Reading a binding surface on MutT4, one mutation at a time

The target was Mutator protein MutT4, a member of the Nudix family, and the sequence used may be one domain of it. The surface covered by the binder combines the last helix of the target, the loop leading into that helix, the short tail after it, and a nearby strand edge. It mixes greasy side chains with charged and polar ones. Every structure and every binding outcome described here was computed, and none was measured.

Target sequence: MIREGEERRVYILGYIEELRKVVGTRPLILVGSAIIILNDNQEVLLQYRSDTYDWGVPGGAMELGETTEETARRELFEETGLNAKIMQFIGVLSGKEVYFQYPNGDEIFNVIHLYQGHHVSGELRLDHEGLQLQYFPVDKLPNLNKTTEKILQKFLYALTE

The binder was a small protein of 71 residues, which met this surface with its second and third helices.

Starting design: SLAGGRIDLADVERLAARLSPDDAKLMLSNFKVYAKRKGAKDSVDRAEFMRSFRRLIRFVRGEPPTEEDLQ

Folding the sequences together gives this model.
Amino acid sequence: MIREGEERRVYILGYIEELRKVVGTRPLILVGSAIIILNDNQEVLLQYRSDTYDWGVPGGAMELGETTEETARRELFEETGLNAKIMQFIGVLSGKEVYFQYPNGDEIFNVIHLYQGHHVSGELRLDHEGLQLQYFPVDKLPNLNKTTEKILQKFLYALTE
Amino acid sequence: SLAGGRIDLADVERLAARLSPDDAKLMLSNFKVYAKRKGAKDSVDRAEFMRSFRRLIRFVRGEPPTEEDLQ
């Protein structure tokens, strides 16, 4: 534990990693955020995952003390190098449609807070290992992970408002 | 406007009125995105838009793409 009142640059394992040491592979409810970025041509930014061979929107799990918007901003920057001046809340995905079991047996049910970022700045970059980042027309999407399919389906309905 | 081979927002609204509420929302959403991507103010190519809409409706229904969709 970090001592009170000291500058504490301590390499702390992530919240989920520490929790797994206690609960094992039991199903967890994990809160996170996902971010839709559209370019001027109304194409969506997707990230290729070389470990799963599919495309997904930027996003990830909430860390202790974050708001869901802070999670969205941190994950967007960490994964893409981009910032958005405005984070428009679109909605929440939860339930069986956002269940996942990792290869190691870990099970999660996500609670995903979906945002669209506007007034985007920064330079697009990879966050590690040469992951591809690419814009795709929303009507010609590549092979998506299942969570991103649900995210984009929800987003497409929200565009009318 | 009702230009042959072109489709505008009023045309899309008329078509959408014959669809289920969910499909109508999707068609209108798709038109807004498609028109902006094409830089169009009034209308877009009708055939291209309808192909775009077919791809999108299949995606939201969880249906696999057709061979035409992959062209």

In the starting model, the binder's Phe59, on helix 3, had the broadest contact, touching the target's Leu141, Leu144, Glu149, Leu152, Gln153 and Leu156. Binder residues Arg37 and Arg55 each formed a salt bridge with the target's Asp139. This design was the first baseline, and each variant below was compared with the baseline of its moment.

The first variant put phenylalanine in place of Leu56. This helix 3 leucine lay against the target's Asp139 and Leu156. Predicted binding was reduced. The model gave no dependable placement for the new side chain, so its contacts can't be described; the larger aromatic ring may have been too bulky there. The baseline stayed as it was.

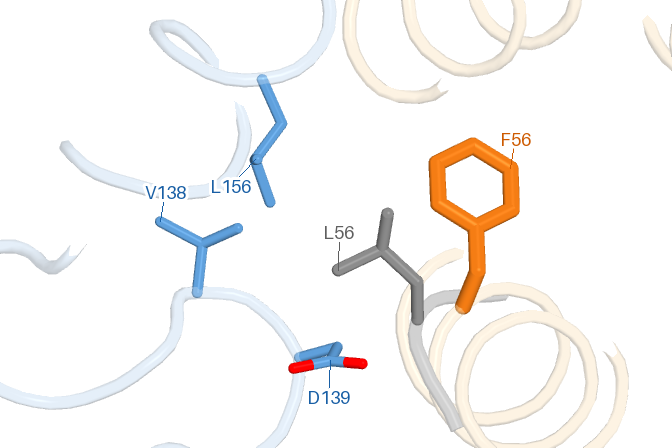
Phenylalanine in place of the binder's Leu56 (orange, old side chain gray), laid onto the earlier design's pose, with the target's Val138, Asp139 and Leu156 in blue. Each close-up shows one of several predicted models, with close polar atoms joined by dashes; the text follows the consensus of the predictions, so the two can differ.

The next variant carried two mutations on helix 2: tryptophan in place of Tyr34 and glutamate in place of Arg37. Tyr34 only grazed the target's Asp139, while Arg37 touched Asn41 and formed a salt bridge with Asp139. The pair was computed to be unfavorable, and the baseline was kept. No reliable pose came out. Glutamate would set a negative charge near the negative Asp139, a likely problem, though the two mutations were not separated.

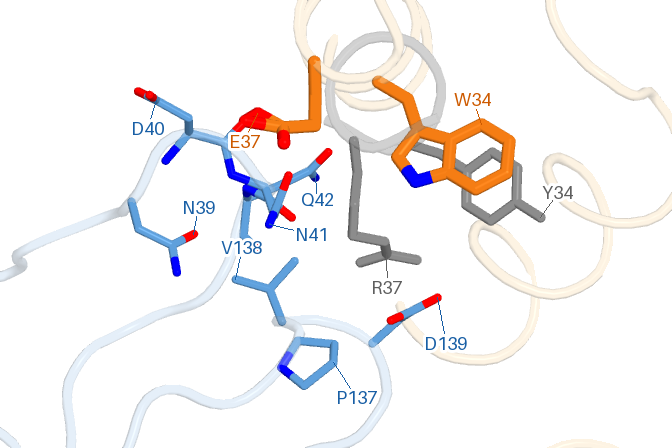
Glutamate in place of the binder's Arg37 and tryptophan in place of Tyr34, with target residues Asn39 through Gln42 and Pro137 through Asp139.

Then histidine was tried in place of Phe59, the residue with the broad contact described above, whose backbone also hydrogen-bonded to the target's Gln153. Predicted affinity was lower, and the baseline did not change. The position of the histidine was not settled by the model. A more polar ring probably suits the target's leucines less well.

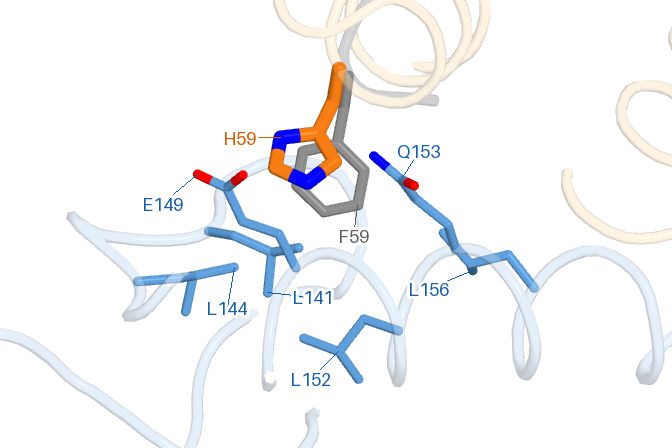
Histidine in place of the binder's Phe59, laid onto the earlier design's pose, with the target's Leu141, Leu144, Glu149, Leu152, Gln153 and Leu156.

The following variant had lysine in place of Ser52, a helix 3 residue that touched the target's Asp139 and hydrogen-bonded to it. By the score the variant was inferior, so the baseline stood. Its interface could not be modelled with confidence. Opposite charge alone would favor lysine beside Asp139, so the side chain's greater size may have counted against it.

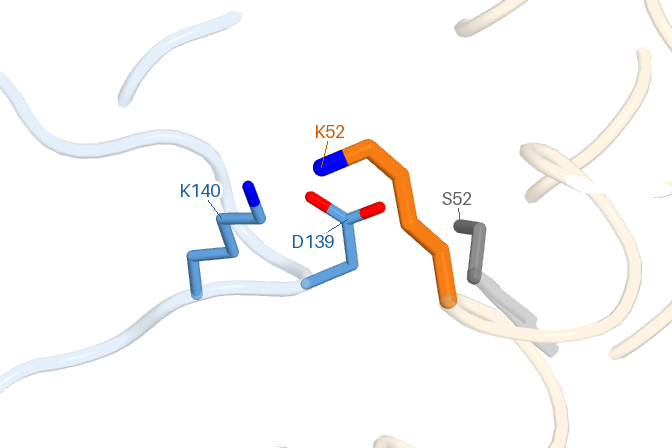
Lysine in place of the binder's Ser52, laid onto the earlier design's pose, with the target's Asp139 and Lys140.

Two helix 2 mutations came next: glutamate in place of Asp22, which touched the target's Tyr157, and isoleucine in place of Leu26, which made only slight contact with Leu156 and Tyr157. Together they were predicted to be harmful, and the baseline was retained. Without a trustworthy pose, neither mutation could be singled out as the cause.

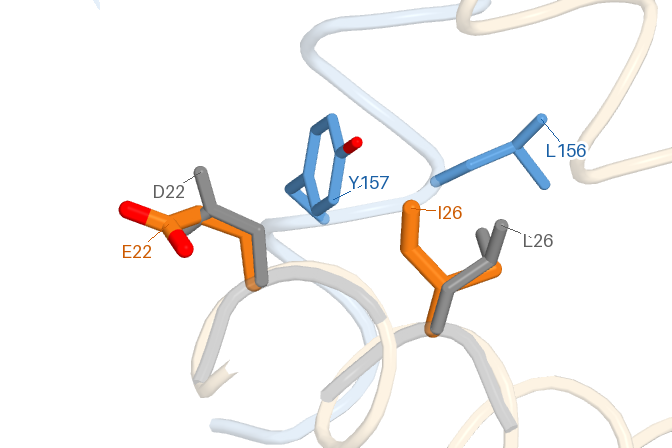
Glutamate in place of the binder's Asp22 and isoleucine in place of Leu26, laid onto the earlier design's pose, with the target's Leu156 and Tyr157.

In the next variant, alanine stood in place of Val60, which lay against the target's Tyr157 from helix 3. Predicted binding was improved, and this variant became the new baseline. Ala60 still touched Tyr157. Elsewhere, the binder's Asp23 gained a hydrogen bond to Tyr157 and Leu56 reached Val138, while Lys36, Arg37 and Ser52 each gave up a packing contact. A smaller side chain may have let the helix settle better against the target.

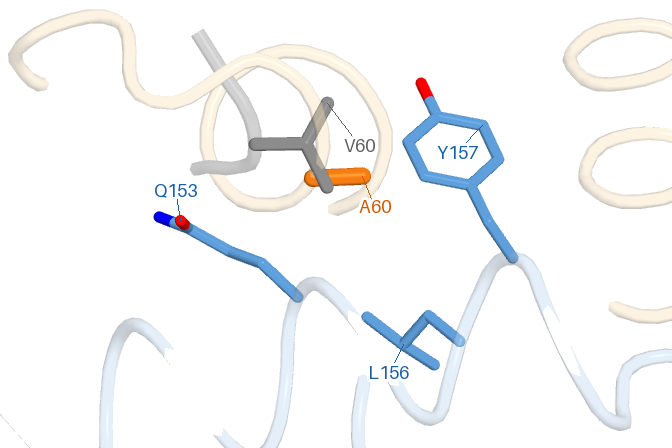
Alanine in place of the binder's Val60, with the target's Gln153, Leu156 and Tyr157.

Histidine was then placed at Asp22, the binder residue in contact with the target's Tyr157. This was computed to be strongly unfavorable, and the baseline held. The model did not fix the histidine in place. The change removed a negative charge and added bulk, and either could have mattered.

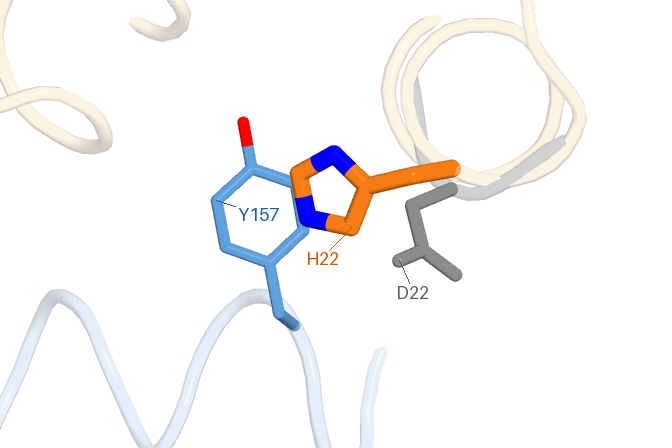
Histidine in place of the binder's Asp22, laid onto the earlier design's pose, with the target's Tyr157.

Leucine in place of Phe59 was a gentler swap on paper, since it kept a greasy side chain facing the target's Leu141, Leu144, Leu152 and Leu156. Predicted affinity was much lower all the same, and the baseline was unchanged. No firm set of new contacts emerged. Leucine is smaller and lacks the aromatic ring, so it probably filled this site less well.

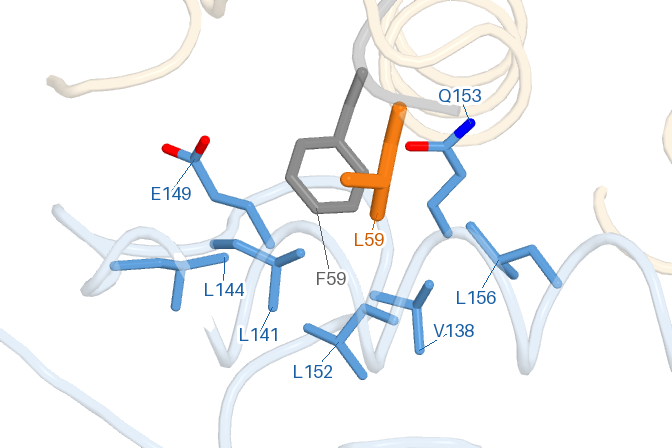
Leucine in place of the binder's Phe59, with the target's Val138, Leu141, Leu144, Glu149, Leu152, Gln153 and Leu156.

Another double variant had serine in place of Lys36 and glutamine in place of Phe59. The Lys36 side chain hydrogen-bonded to the backbone of the target's Asp40; Phe59 held its usual leucine-rich site. The variant was far inferior by the score and was set aside. The modelled pose was too uncertain to read. Polar glutamine is a poor match for those leucines, but the lost lysine may have contributed too.

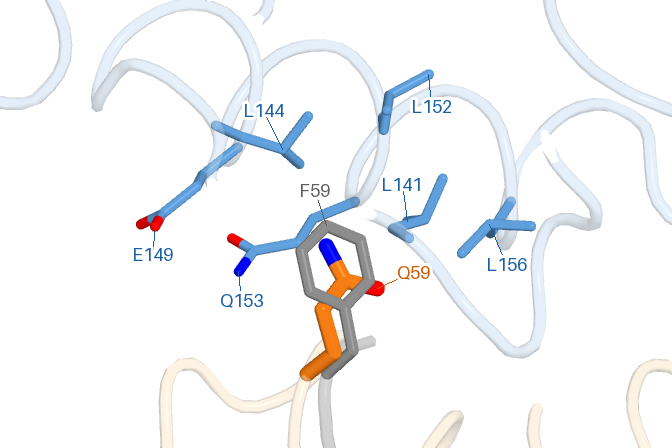
Glutamine in place of the binder's Phe59, laid onto the earlier design's pose, with the target's Leu141, Leu144, Glu149, Leu152, Gln153 and Leu156.

Serine was next tried in place of Val33, a helix 2 residue touching the target's Gln42. Predicted binding was essentially unchanged, and the baseline was not replaced. Ser33 kept the contact with Gln42, while the binder's Arg37 touched Glu43 and Ser52 again touched Asp139. A polar neighbor such as Gln42 can plausibly accept either side chain.

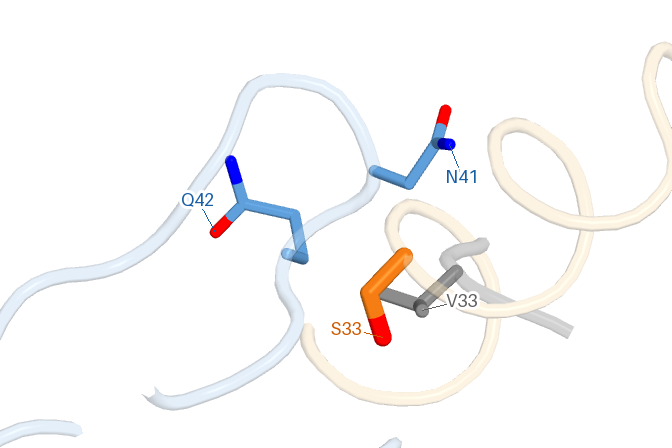
Serine in place of the binder's Val33, with the target's Asn41 and Gln42.

Phenylalanine in place of Leu56 was then repeated on the newer baseline, where Leu56 touched the target's Val138, Asp139 and Leu156. The mutation was predicted to be very harmful, and the baseline stayed. Once more the new ring had no dependable position. Excess size remains the simplest guess.

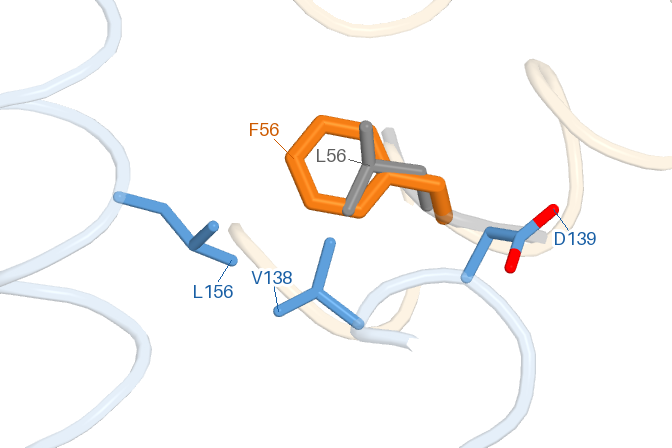
Phenylalanine in place of the binder's Leu56, laid onto the earlier design's pose, with the target's Val138, Asp139 and Leu156.

The next variant joined phenylalanine in place of Ser29, which had no steady contact with the target, to glycine in place of Val33, which touched Gln42. Predicted affinity was much higher, and the variant became the new baseline. Phe29 touched the target's Gln42, Val138 and Leu159, and the backbones of both new residues hydrogen-bonded to Gln42. Asp22 and Lys25 gained hydrogen bonds at Thr160, while Asp23 lost its bond to Tyr157. The greasy ring had nonpolar partners that serine had not used, but the two mutations were never tested apart.

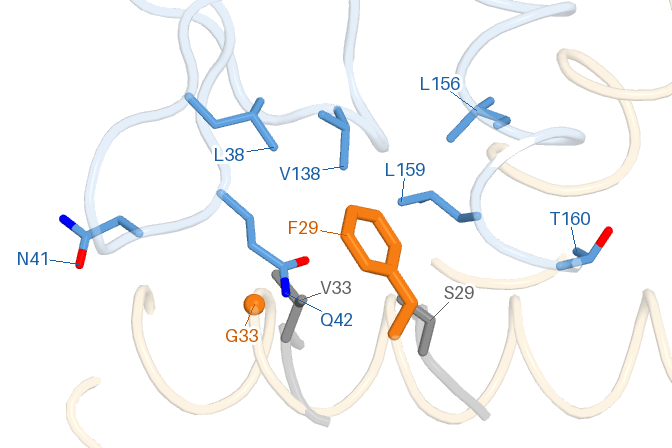
Phenylalanine in place of the binder's Ser29 and glycine in place of Val33, with the target's Leu38, Asn41, Gln42, Val138, Leu156, Leu159 and Thr160.

Glutamate was then put in place of Lys25, whose side chain touched the target's Thr160 and hydrogen-bonded to its backbone. The reversal of charge was predicted to be harmless, neither better nor worse, so the baseline remained. Glu25 still touched Thr160 but lacked the hydrogen bond, which therefore seems to have added little.

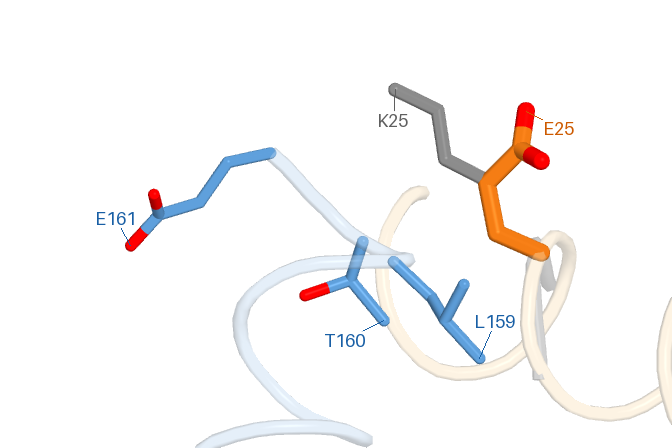
Glutamate in place of the binder's Lys25, with the target's Leu159, Thr160 and Glu161.

Isoleucine in place of Leu26 now came alone. The leucine touched the target's Leu156 and Thr160. The mutation was computed to be favorable, and it gave the new baseline. Ile26 touched Leu156 and Tyr157, and Phe29 extended its contacts to Leu38 and Phe155. The hydrogen bonds of Asp22 and Lys25 at Thr160 disappeared. More nonpolar contact may have outweighed that loss.

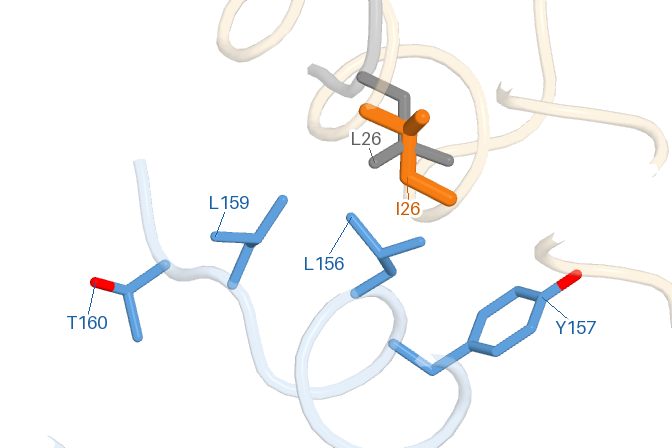
Isoleucine in place of the binder's Leu26, with the target's Leu156, Tyr157, Leu159 and Thr160.

On helix 3, aspartate in place of Ser52 was paired with tyrosine in place of Arg61. Ser52 touched and hydrogen-bonded to the target's Asp139; Arg61 was only marginally near Tyr157. Predicted binding was greatly reduced, and the baseline was kept. The model settled on no clear pose. Aspartate would bring like charge toward Asp139, a plausible fault, though tyrosine's share is unknown.

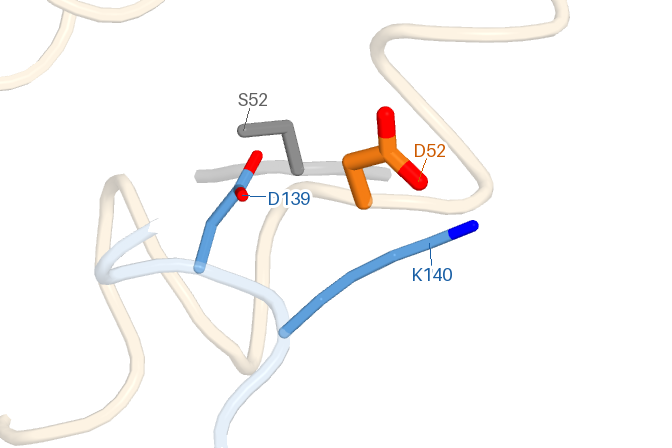
Aspartate in place of the binder's Ser52, laid onto the earlier design's pose, with the target's Asp139 and Lys140.

Methionine in place of Asp22 and tyrosine in place of Phe29 followed. Asp22 touched the target's Tyr157, while Phe29 touched Leu38, Gln42, Phe155, Leu156 and Leu159. The double variant was inferior by the score, leaving the baseline in place. Met22 kept Tyr157, but Tyr29 kept only Gln42 and Leu159, and Ile26 lost both its contacts. Tyrosine's polar hydroxyl may suit this greasy site less, although methionine could share the blame.

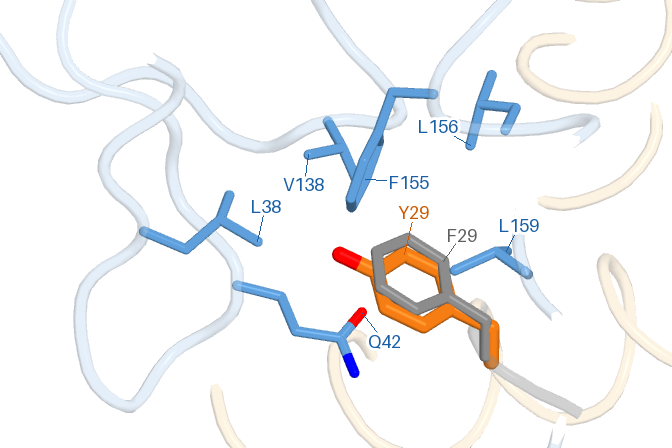
Tyrosine in place of the binder's Phe29, with the target's Leu38, Gln42, Val138, Phe155, Leu156 and Leu159.

The next pair was leucine in place of Phe29, with its wide nonpolar contact, and glutamine in place of Arg55, which hydrogen-bonded to the backbone of the target's Asp139 and formed a salt bridge with its side chain. The pair was predicted to be very harmful, and the baseline stood. Leu29 touched only Leu159, and Gln55 hardly met Asp139. Lost aromatic bulk and lost charge could each have contributed.

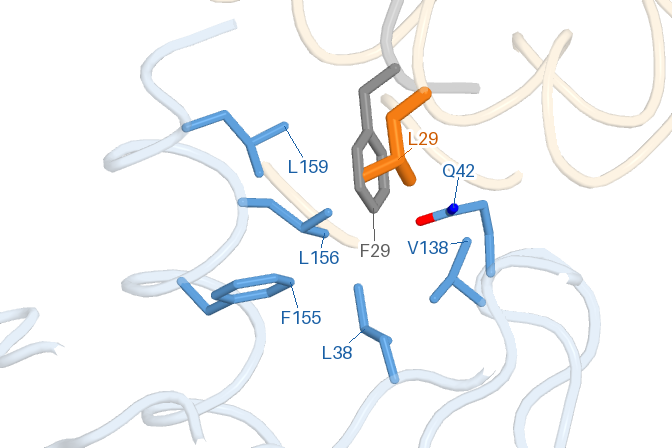
Leucine in place of the binder's Phe29, with the target's Leu38, Gln42, Val138, Phe155, Leu156 and Leu159.

Glutamine was then tried in place of Ala60, which touched the target's Leu156 and Tyr157. Predicted affinity was much lower, and the baseline did not move. Gln60 touched Gln153 instead, and Asp22 and Ile26 both lost Tyr157. A longer, polar side chain probably disturbed this close, mostly nonpolar contact.

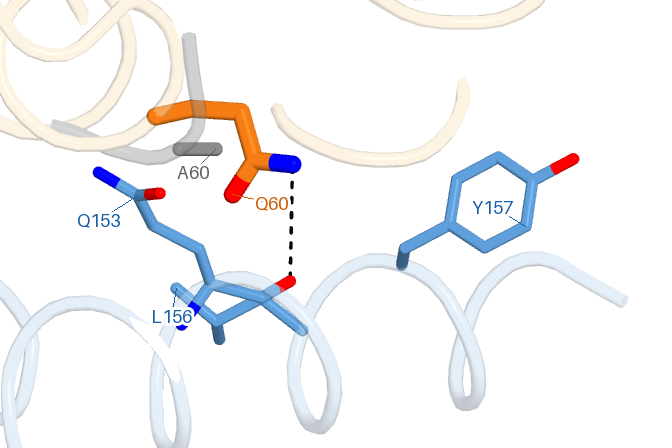
Glutamine in place of the binder's Ala60, with the target's Gln153, Leu156 and Tyr157.

Finally, arginine in place of Lys25, which touched the target's Leu159 and Thr160, was combined with valine in place of Ala60, which touched Leu156 and Tyr157. The combination was computed to be unfavorable and was not carried forward. Arg25 hydrogen-bonded to the backbone of Leu159, and Val60 kept both of alanine's contacts, but Ile26 lost Leu156 and Tyr157. Valine's extra bulk may have interfered, though arginine's effect was not isolated.

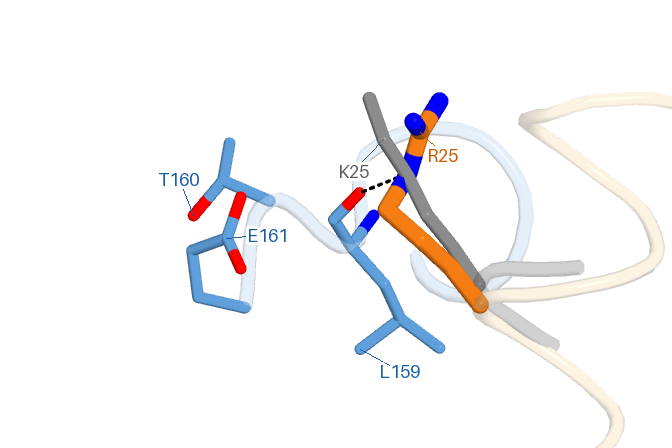
Arginine in place of the binder's Lys25, with the target's Leu159, Thr160 and Glu161.

The best design overall was therefore the baseline set by isoleucine at position 26. It differed from the start by Ile26, Phe29, Gly33 and Ala60, and its predicted binding was far better than that of the starting design.

Final design: SLAGGRIDLADVERLAARLSPDDAKIMLFNFKGYAKRKGAKDSVDRAEFMRSFRRLIRFARGEPPTEEDLQ

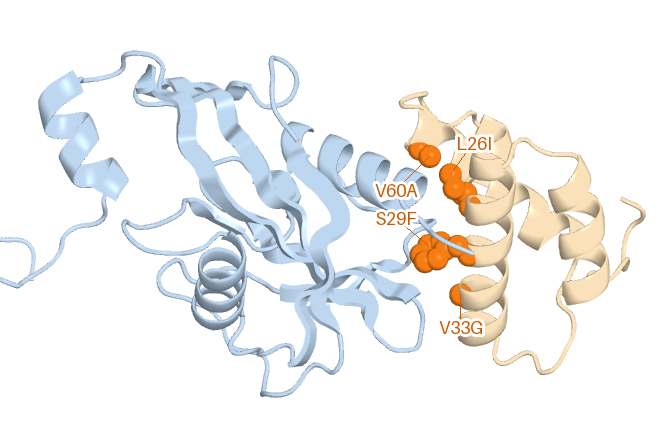
The whole final complex, with the target in pale blue, the binder in pale orange, and the side chains that differ from the start as orange spheres.

What does this target want from a binder? The predictions favor phenylalanine at binder position 59, facing the target's leucines at 141, 144 and 152 and Leu156; histidine and leucine each lost there on their own. They favor leucine over phenylalanine at 56, and a small alanine at 60, where glutamine fared much worse. Isoleucine at 26 helped in the later baseline, though it had failed earlier beside another mutation. Phenylalanine at 29 looks valuable near Leu38, Phe155 and Leu159, but it arrived together with Gly33, and its replacements were also tested in pairs. Near the target's Asp139, the predictions favor a small, neutral serine at 52, and keeping arginine at 37 and 55 is sensible, though neither arginine was tested alone. Aspartate at 22 is best left in place, since histidine alone was much worse. Positions 25 and 33 appear more tolerant: glutamate and serine, respectively, changed little. The main things to avoid are polar replacements in the greasy contacts, extra bulk at 56 and 60, and added negative charge beside Asp139.